# An antibody Fv against ClcR, edit by edit

The starting design was an antibody Fv modelled against a largely helical surface of ClcR, a bacterial HTH-type transcriptional regulator.

Target: MSLTYIQSFVAVAEEGHVGRAARKLHLTQPPLSRHILALEDELGTRLFDRTPRGMKLLPAGEVFLSHARRILAAVDIAIERTKGAGTGER

Starting design: VH: EVQLVQSGAEVKKPGSSVKVSCKASGGTSDDLYISWVRQAPGQGLEWMGVIDTDSGLADYAQKFQGRVTITADESTSTAYMELSSLRSEDTAVYYCARVVTDELHDVFDYWGQGTLVTVSS VL: NFMLTQPHSVSESPGKTVTISCTRSSGNVGILHAQWYQQRPGSAPTTVIYRSDKRPSGVPDRFSGSIDSSSNSASLTISGLKTEDEADYYCQSFDSSLAELVFGGGTKLTVL

The predicted pose of the binder on its target:
């Protein structure tokens, strides 16, 4: 499970469109599409319905989104706490 | 109908660089993605990277990271692949191909004619 | 390292049927799928199957693709073989751990 793939998943879920998510992440669309497929492969299920209007979360995708957001937030907190310990010790 | 026309064959010395062009015509729509694939003599196909010709953002295979630079000129619908620090094992036919995405899967639907690059001392 | 494994060569008589396999070393073929390309000597590749079982416009319906989840493989099947089908065939998918495109080693088809 890659944090990069989780970040890609959250961006696509929030933007509803792979192209817009790619621009937000400073990526081209093809590698972002592969990140989504790789995540679905690891989880053994589809997370998005691919519609003419864009990417819509399936029930499994909605479940994963809530957890994915918590994972990314925990990473941010860990980074902030670690930096604080290194600079503000005592 | 899309056509991809590549620049001509090149002979290069070890340690030099080569830059191959790929001009798209007949279907220059908004979402033009060009991939580069090479084939050494008697060998299979090897993916090198891809570029979004509109944004200029590229993605590279790990093997070529640091030696390959893929660029594009949106106004001419032309992509370029530059490979540096050439070695004899870089002798290959270099193909460009248009990438389309079908339900998130990359498909190479049109290929250029190929450009032979020969690296010899 | 991730690999797509194809037989090195296959041969069959005109009018018969041949199947070329493409086996993934990891990741689920049913989710990741495969594309198939034909390359005649001295020519650029052309697409004959995409997303495992779809044919581009202009490709004869004697070309078909399938997936077998139990063996984690994709297959290209060519029925009613013609001498013009003699070529190298490459499957393509991607390494899901690196998100990088990968080609199989290729299969030389000889039509006897």
């Amino acid at each position: 499970m890659s944090l990069t793939y989780i970040q890609s998943f959250v961006a696509v879920a929030e933007e509803g469109h792979v192209g817009r998510a790619a621009r937000k992440l400073h990526l081209t669309q093809p590698p972002l599409s592969r990140h989504i497929l790789a995540l679905e492969d690891e989880l053994g299920t589809r997370l998005f319905d691919r519609t003419p209007r864009g990417m819509k979360l399936l029930p499994a995708g909605e479940v994963f989104l809530s957890h994915a957001r918590r994972i990314l937030a925990a990473v941010d907190i860990a980074i902030e706490r670690t930096k604080g310990a290194g600079t503000g010790e005592r | 109908e899309v056509q991809l026309v590549q620049s001509g064959a090149e002979v290069k010395k070890p340690g030099s660089s080569v830059k191959v062009s790929c001009k798209a015509s007949g279907g220059t729509s908004d979402d033009l993605y060009i991939s580069w694939v090479r084939q050494a003599p008697g060998q299979g196909l090897e993916w090198m990277g891809v570029i979004d010709t509109d944004s200029g953002l590229a993605d590279y295979a790990q093997k070529f990271q640091g030696r390959v630079t893929i660029t594009a000129d949106e106004s001419t619908s032309t992509a370029y692949m530059e490979l540096s620090s050439l070695r004899s094992e870089d002798t290959a036919v270099y193909y460009c191909a248009r990438v389309v995405t079908d339900e998130l899967h990359d498909v190479f639907d049109y290929w250029g004619q190929g450009t032979l690059v020969t690296v010899s001392s | 390292n991730f690999m797509l494994t194809q037989p090195h060569s296959v041969s069959e008589s005109p009018g018969k049927t041949v199947t070329i396999s493409c086996t993934r070393s990891s990741g689920n073929v049913g989710i990741l799928h495969a594309q198939w390309y034909q390359q005649r000597p001295g020519s650029a590749p052309t697409t004959v199957i995409y997303r495992s079982d779809k044919r581009p416009s202009g490709v004869p319906d004697r070309f078909s693709g399938s997936i077998d989840s139990s063996s984690n493989s994709a297959s290209l099947t060519i029925s009613g073989l013609k001498t013009e089908d003699e070529a190298d065939y490459y499957c393509q998918s991607f390494d899901s751990s690196l998100a990088e495109l990968v080609f199989g080693g290729g299969t030389k088809l000889t039509v006897l």

Every structure and binding outcome here came from computation, not experiment. Binder residues carry the prefix H: (heavy) or L: (light), target residues have none, and numbering runs sequentially along each chain.

The heavy chain covered H26 to P31 and set H:L104 among S33, I36, L37, R50 and M55. The light chain lay over L37 to G44 and reached Y5 through backbone hydrogen bonds. Both chains met at R34, which formed salt bridges with H:D59 and H:D106. Each design was compared with the incumbent, the best one up to that point.

## 1. L to I at position H:57

The predicted effect of this CDR-H2 edit on affinity was beneficial, and it was carried forward. Isoleucine rested against H26 and L27, as leucine had. Elsewhere, H:Y33 reached Q29 and L:S96 lost its hydrogen bond to D41. The local contacts did not explain the gain.

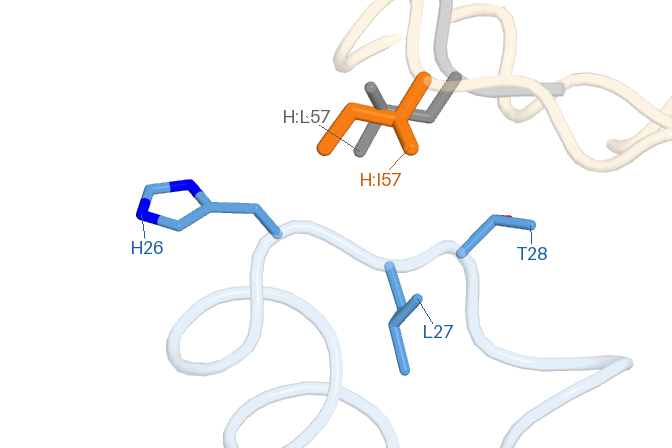
L to I at H:57, with the old side chain gray, the new one orange, and target residues H26, L27 and T28 blue. Throughout, dashed lines are the polar contacts of just the one model drawn; a bond that most other predictions lack is treated as absent in the text.

## 2. L to K at position L:32

In the model, the lysine variant seemed to bind far less strongly than the incumbent. The CDR-L1 leucine had lain against L37 and D41; with lysine, the complex could not be placed reliably. Burying a charge beside L37 probably cost more than the acidic D41 could repay.

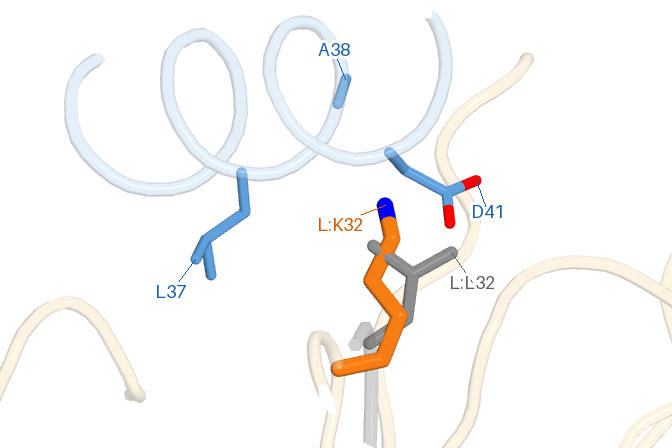
L to K at L:32, beside target residues L37, A38 and D41.

## 3. L to G at position L:101

The glycine variant showed much poorer predicted binding. Leucine in CDR-L3 had leaned on R34, whereas glycine kept no lasting contact, and L:S97 lost its backbone bond to Y5. New contacts with A38 and D41 did not compensate, suggesting that the long arginine side chain needed nonpolar support.

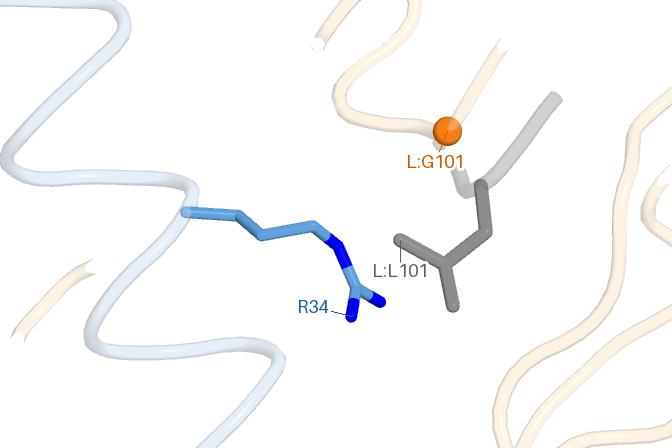
L to G at L:101, with target residue R34.

## 4. A to G at position L:99

The computed outcome of this CDR-L3 edit was a loss of binding. Glycine kept alanine's backbone hydrogen bond to R34 but neither bonded to Y5 nor touched it, and L:S96 and L:S97 also released Y5. Removing the methyl group may have both shrunk the contact surface and loosened the loop.

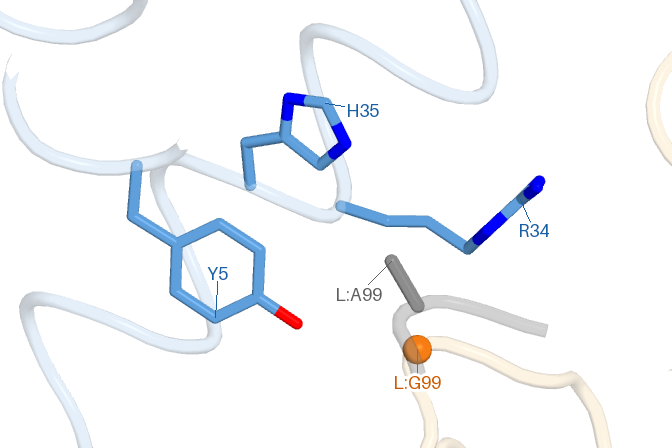
A to G at L:99, near target residues Y5, R34 and H35.

## 5. D to E at position H:52

With glutamate in place, the binder was predicted to fall far short of the incumbent. This CDR-H2 side chain now pressed against T28, which aspartate had only grazed. However, H:I57 lost H26, and L:S96 and L:S97 lost their bonds to Y5. The extra length may have displaced the binder.

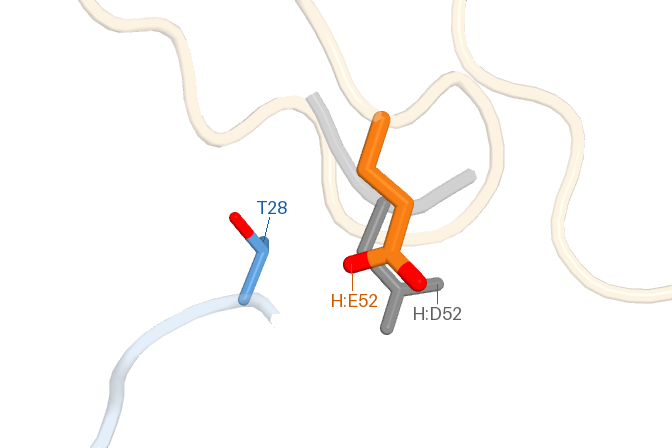
D to E at H:52, beside target residue T28.

## 6. S to L at position L:97

All told, the leucine variant was expected to bind about as before, and serine stayed. Both residues hydrogen-bonded to Y5 through the CDR-L3 backbone, which probably made the side chain unimportant.

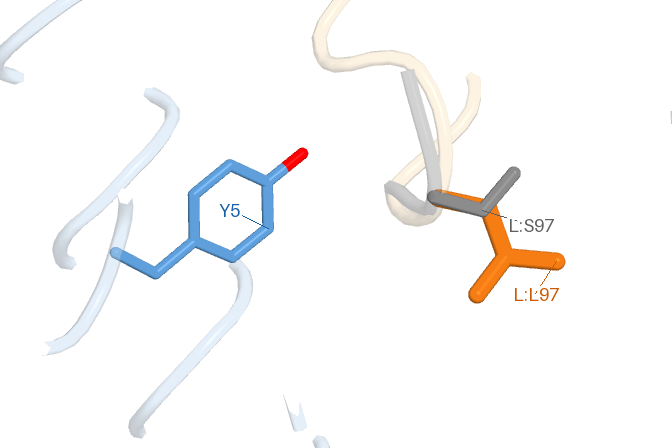
S to L at L:97, with target residue Y5.

## 7. L to R at position L:32

The modelled effect of arginine on affinity was strongly detrimental. Leucine's contacts with L37 and D41 gave way to a complex too uncertain to interpret. As with lysine, a long, positively charged side chain appeared unsuited to this partly hydrophobic site.

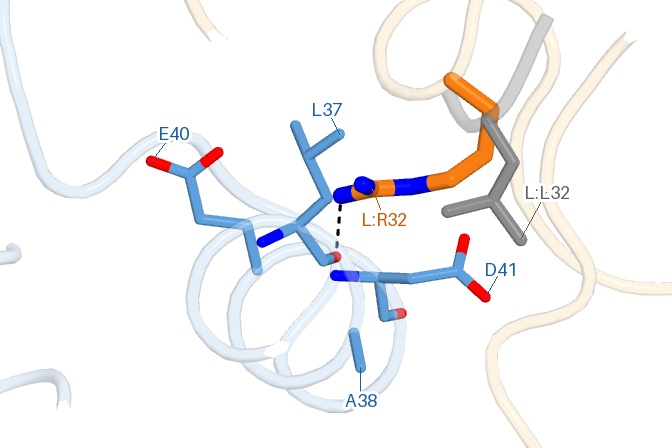
L to R at L:32, near target residues L37, A38, E40 and D41.

## 8. D to L at position H:52

The leucine variant appeared, by prediction, to bind far less strongly than the incumbent. Aspartate's faint contact with T28 disappeared, as did the bonds from L:S96 and L:S97 to Y5. Since glutamate had also fared badly, the site seemed to need a side chain both short and polar.

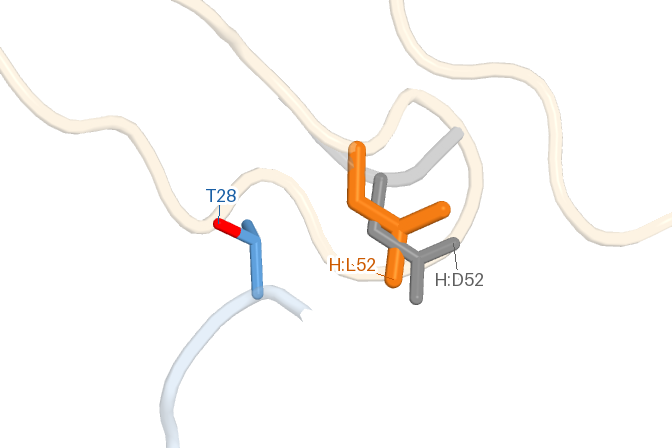
D to L at H:52, with target residue T28.

## 9. S to V at position L:96

The valine variant showed poorer computed binding. Like serine, it touched A38 and bonded to Y5 through the CDR-L3 backbone, so the contacts left the decline unexplained. One possibility is that a hydroxyl suited the neighbourhood of D41 better than a branched hydrocarbon.

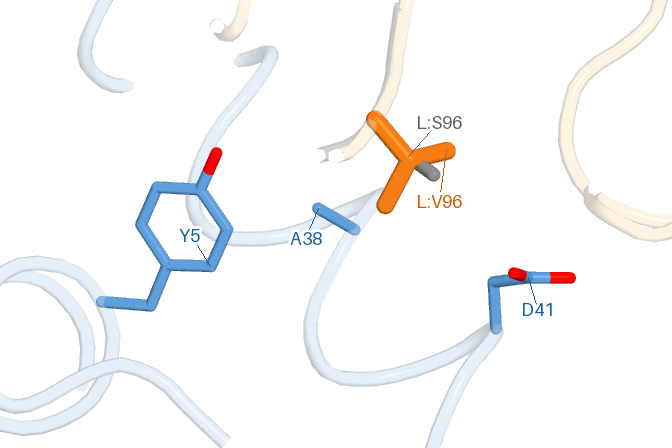
S to V at L:96, among target residues Y5, A38 and D41.

## 10. L to D at position L:32

The predicted outcome of aspartate was a large loss of binding. Again no dependable binding arrangement emerged. Charges of both signs had now failed, which pointed to leucine's nonpolar contact with L37 as the requirement; repulsion from D41 may have added to the cost.

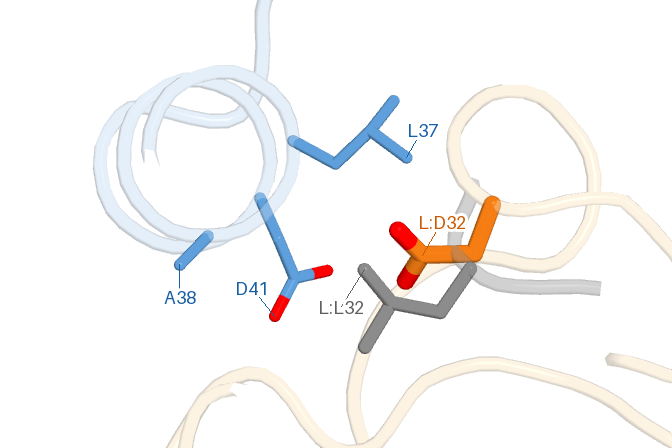
L to D at L:32, beside target residues L37, A38 and D41.

## 11. S to I at position L:97

With isoleucine in place, the binder roughly matched the incumbent in predicted binding, and the edit was not kept. Its backbone bond to Y5 survived, although that of L:S96 did not. The position again seemed indifferent to bulk.

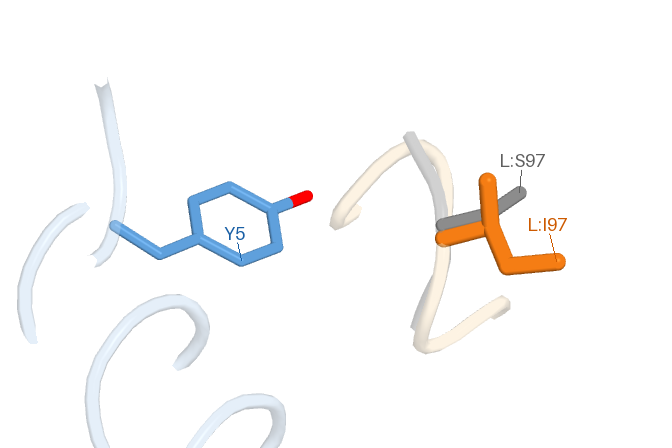
S to I at L:97, with target residue Y5.

## 12. T to L at position H:101

Overall, the leucine variant was predicted to bind more strongly, and it became the incumbent. Threonine in CDR-H3 had only brushed Q29 and S33. Leucine settled against Q29 and P30, while H:Y33 gained a hydrogen bond to Q29. The longer hydrocarbon probably covered proline surface beyond threonine's reach.

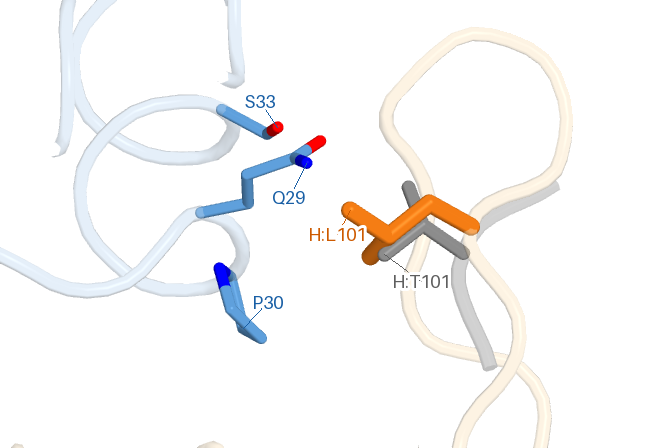
T to L at H:101, near target residues Q29, P30 and S33.

## 13. I to L at position H:57

No real effect on affinity was expected from this reversal, so isoleucine remained. Leucine kept H26 and L27 but missed T28, which isoleucine by now touched, and L:N28 lost a hydrogen bond to D41. Isoleucine's earlier advantage apparently depended on the surrounding design.

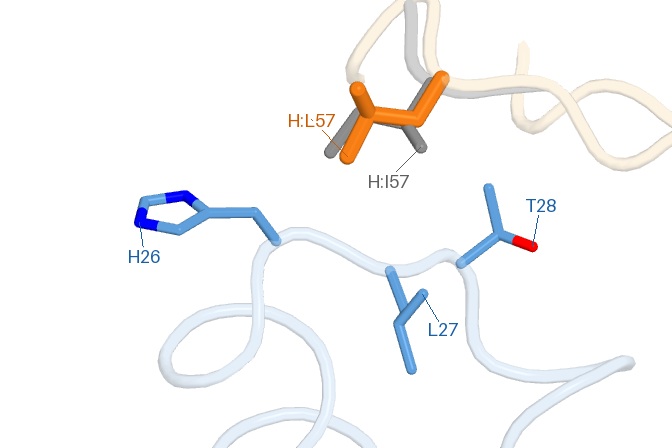
I to L at H:57, beside target residues H26, L27 and T28.

## 14. H to I at position H:105

In the model, the isoleucine variant seemed to bind about as strongly as the incumbent, and histidine was retained. Either CDR-H3 side chain lay against L37, suggesting that this contact did not rely on histidine's polar ring.

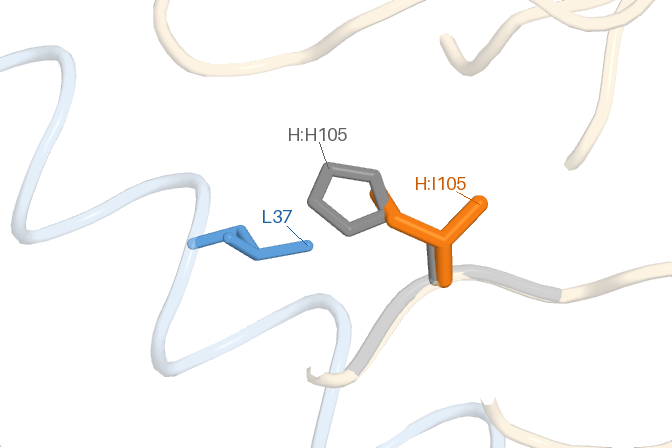
H to I at H:105, with target residue L37.

## 15. D to L at position H:59

This CDR-H2 variant showed far poorer predicted binding. Leucine preserved the contact with P31 but could not form aspartate's salt bridge to R34. With no other contact changed, the missing charge pair was the likely cause.

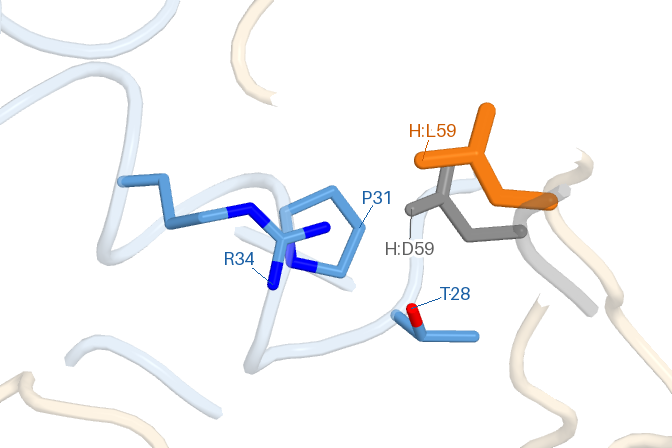
D to L at H:59, among target residues T28, P31 and R34.

## 16. F to I at position L:94

The computed outcome of this CDR-L3 edit was a gain in binding, and it was carried forward. Isoleucine met R34 and L37, as phenylalanine had. Framework residue H:W47 now reached R34, and L:N28 and L:S96 gained hydrogen bonds to D41, although H:Y33 fitted less closely against Q29 and H:I57 left H26. The smaller side chain may have let the binder settle closer around R34 and D41.

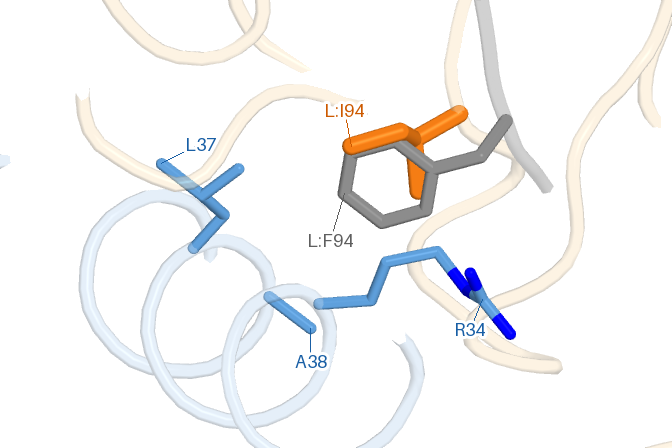
F to I at L:94, beside target residues R34, L37 and A38.

## 17. L to S at position L:98

With serine in place, modelled binding was about level with the incumbent's, and leucine stayed. Both residues merely skimmed Y5, so this CDR-L3 side chain probably contributed little.

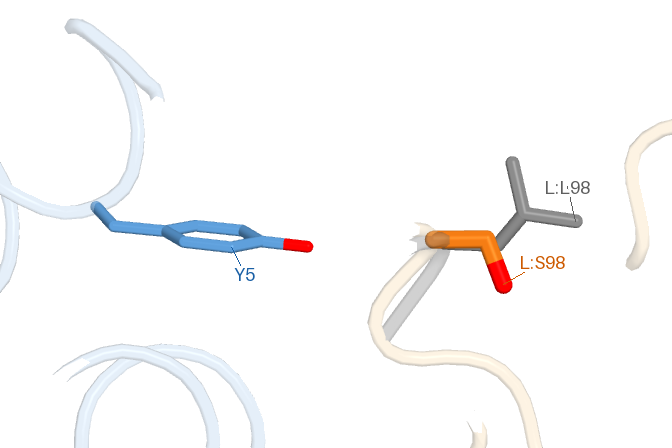
L to S at L:98, with target residue Y5.

## 18. G to E at position L:27

On balance, the glutamate variant was predicted to bind more weakly. Glycine in CDR-L1 had sat just within reach of D41, whereas glutamate found no stable partner. D41 gained a salt bridge to L:R24 and a backbone bond from L:G30, but lost hydrogen bonds with L:N28, and H:I57 lost L27. Adding an acid near D41, or removing glycine's flexibility, may have rearranged the loop.

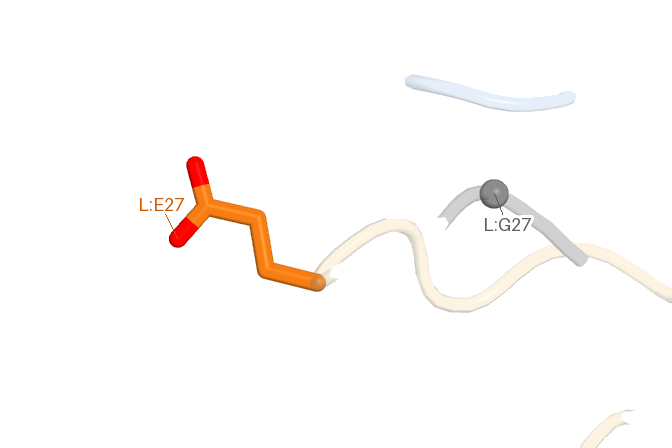
G to E at L:27, with the old binder laid onto the new pose and no target residue near enough to draw.

## The resulting design

Design 16 was the best overall, with far better predicted binding than the start. It carried L to I at position H:57, T to L at position H:101 and F to I at position L:94.

Final design: VH: EVQLVQSGAEVKKPGSSVKVSCKASGGTSDDLYISWVRQAPGQGLEWMGVIDTDSGIADYAQKFQGRVTITADESTSTAYMELSSLRSEDTAVYYCARVVLDELHDVFDYWGQGTLVTVSS VL: NFMLTQPHSVSESPGKTVTISCTRSSGNVGILHAQWYQQRPGSAPTTVIYRSDKRPSGVPDRFSGSIDSSSNSASLTISGLKTEDEADYYCQSIDSSLAELVFGGGTKLTVL

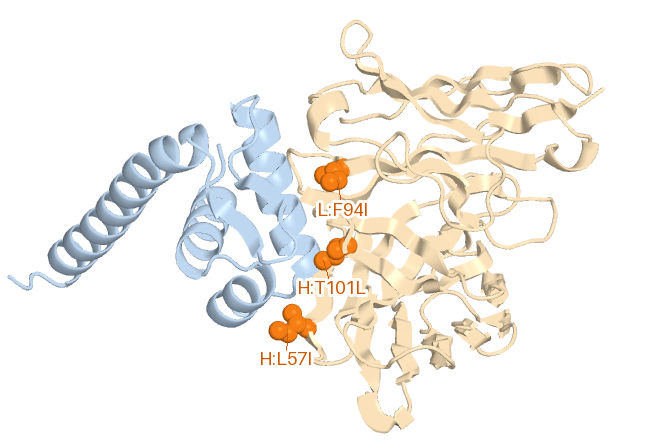
The whole final complex, with the target pale blue, the binder pale orange and side chains that differ from the start as orange spheres.

## What ClcR wants from a binder

The predictions favored surrounding R34 with both charge and hydrocarbon: aspartate at H:59, leucine at L:101 and isoleucine rather than phenylalanine at L:94. They also favored leucine at L:32 against L37, leucine at H:101 against Q29 and P30, and the short aspartate at H:52 beside T28. Near Y5, serine at L:96 and alanine at L:99 were preferred in a loop that bonded through its backbone. H:L104, H:D106, H:Y33, L:N28 and L:I31 also formed part of the interface, but were never varied.

Positions L:97, L:98 and H:105 tolerated the replacements tried, and H:57 accepted leucine or isoleucine, with an inconsistent edge for isoleucine. The changes to avoid, by these predictions, were a charge at L:32, a larger residue at H:52, loss of the acid at H:59, glycine at L:99 or L:101, valine at L:96 and glutamate at L:27.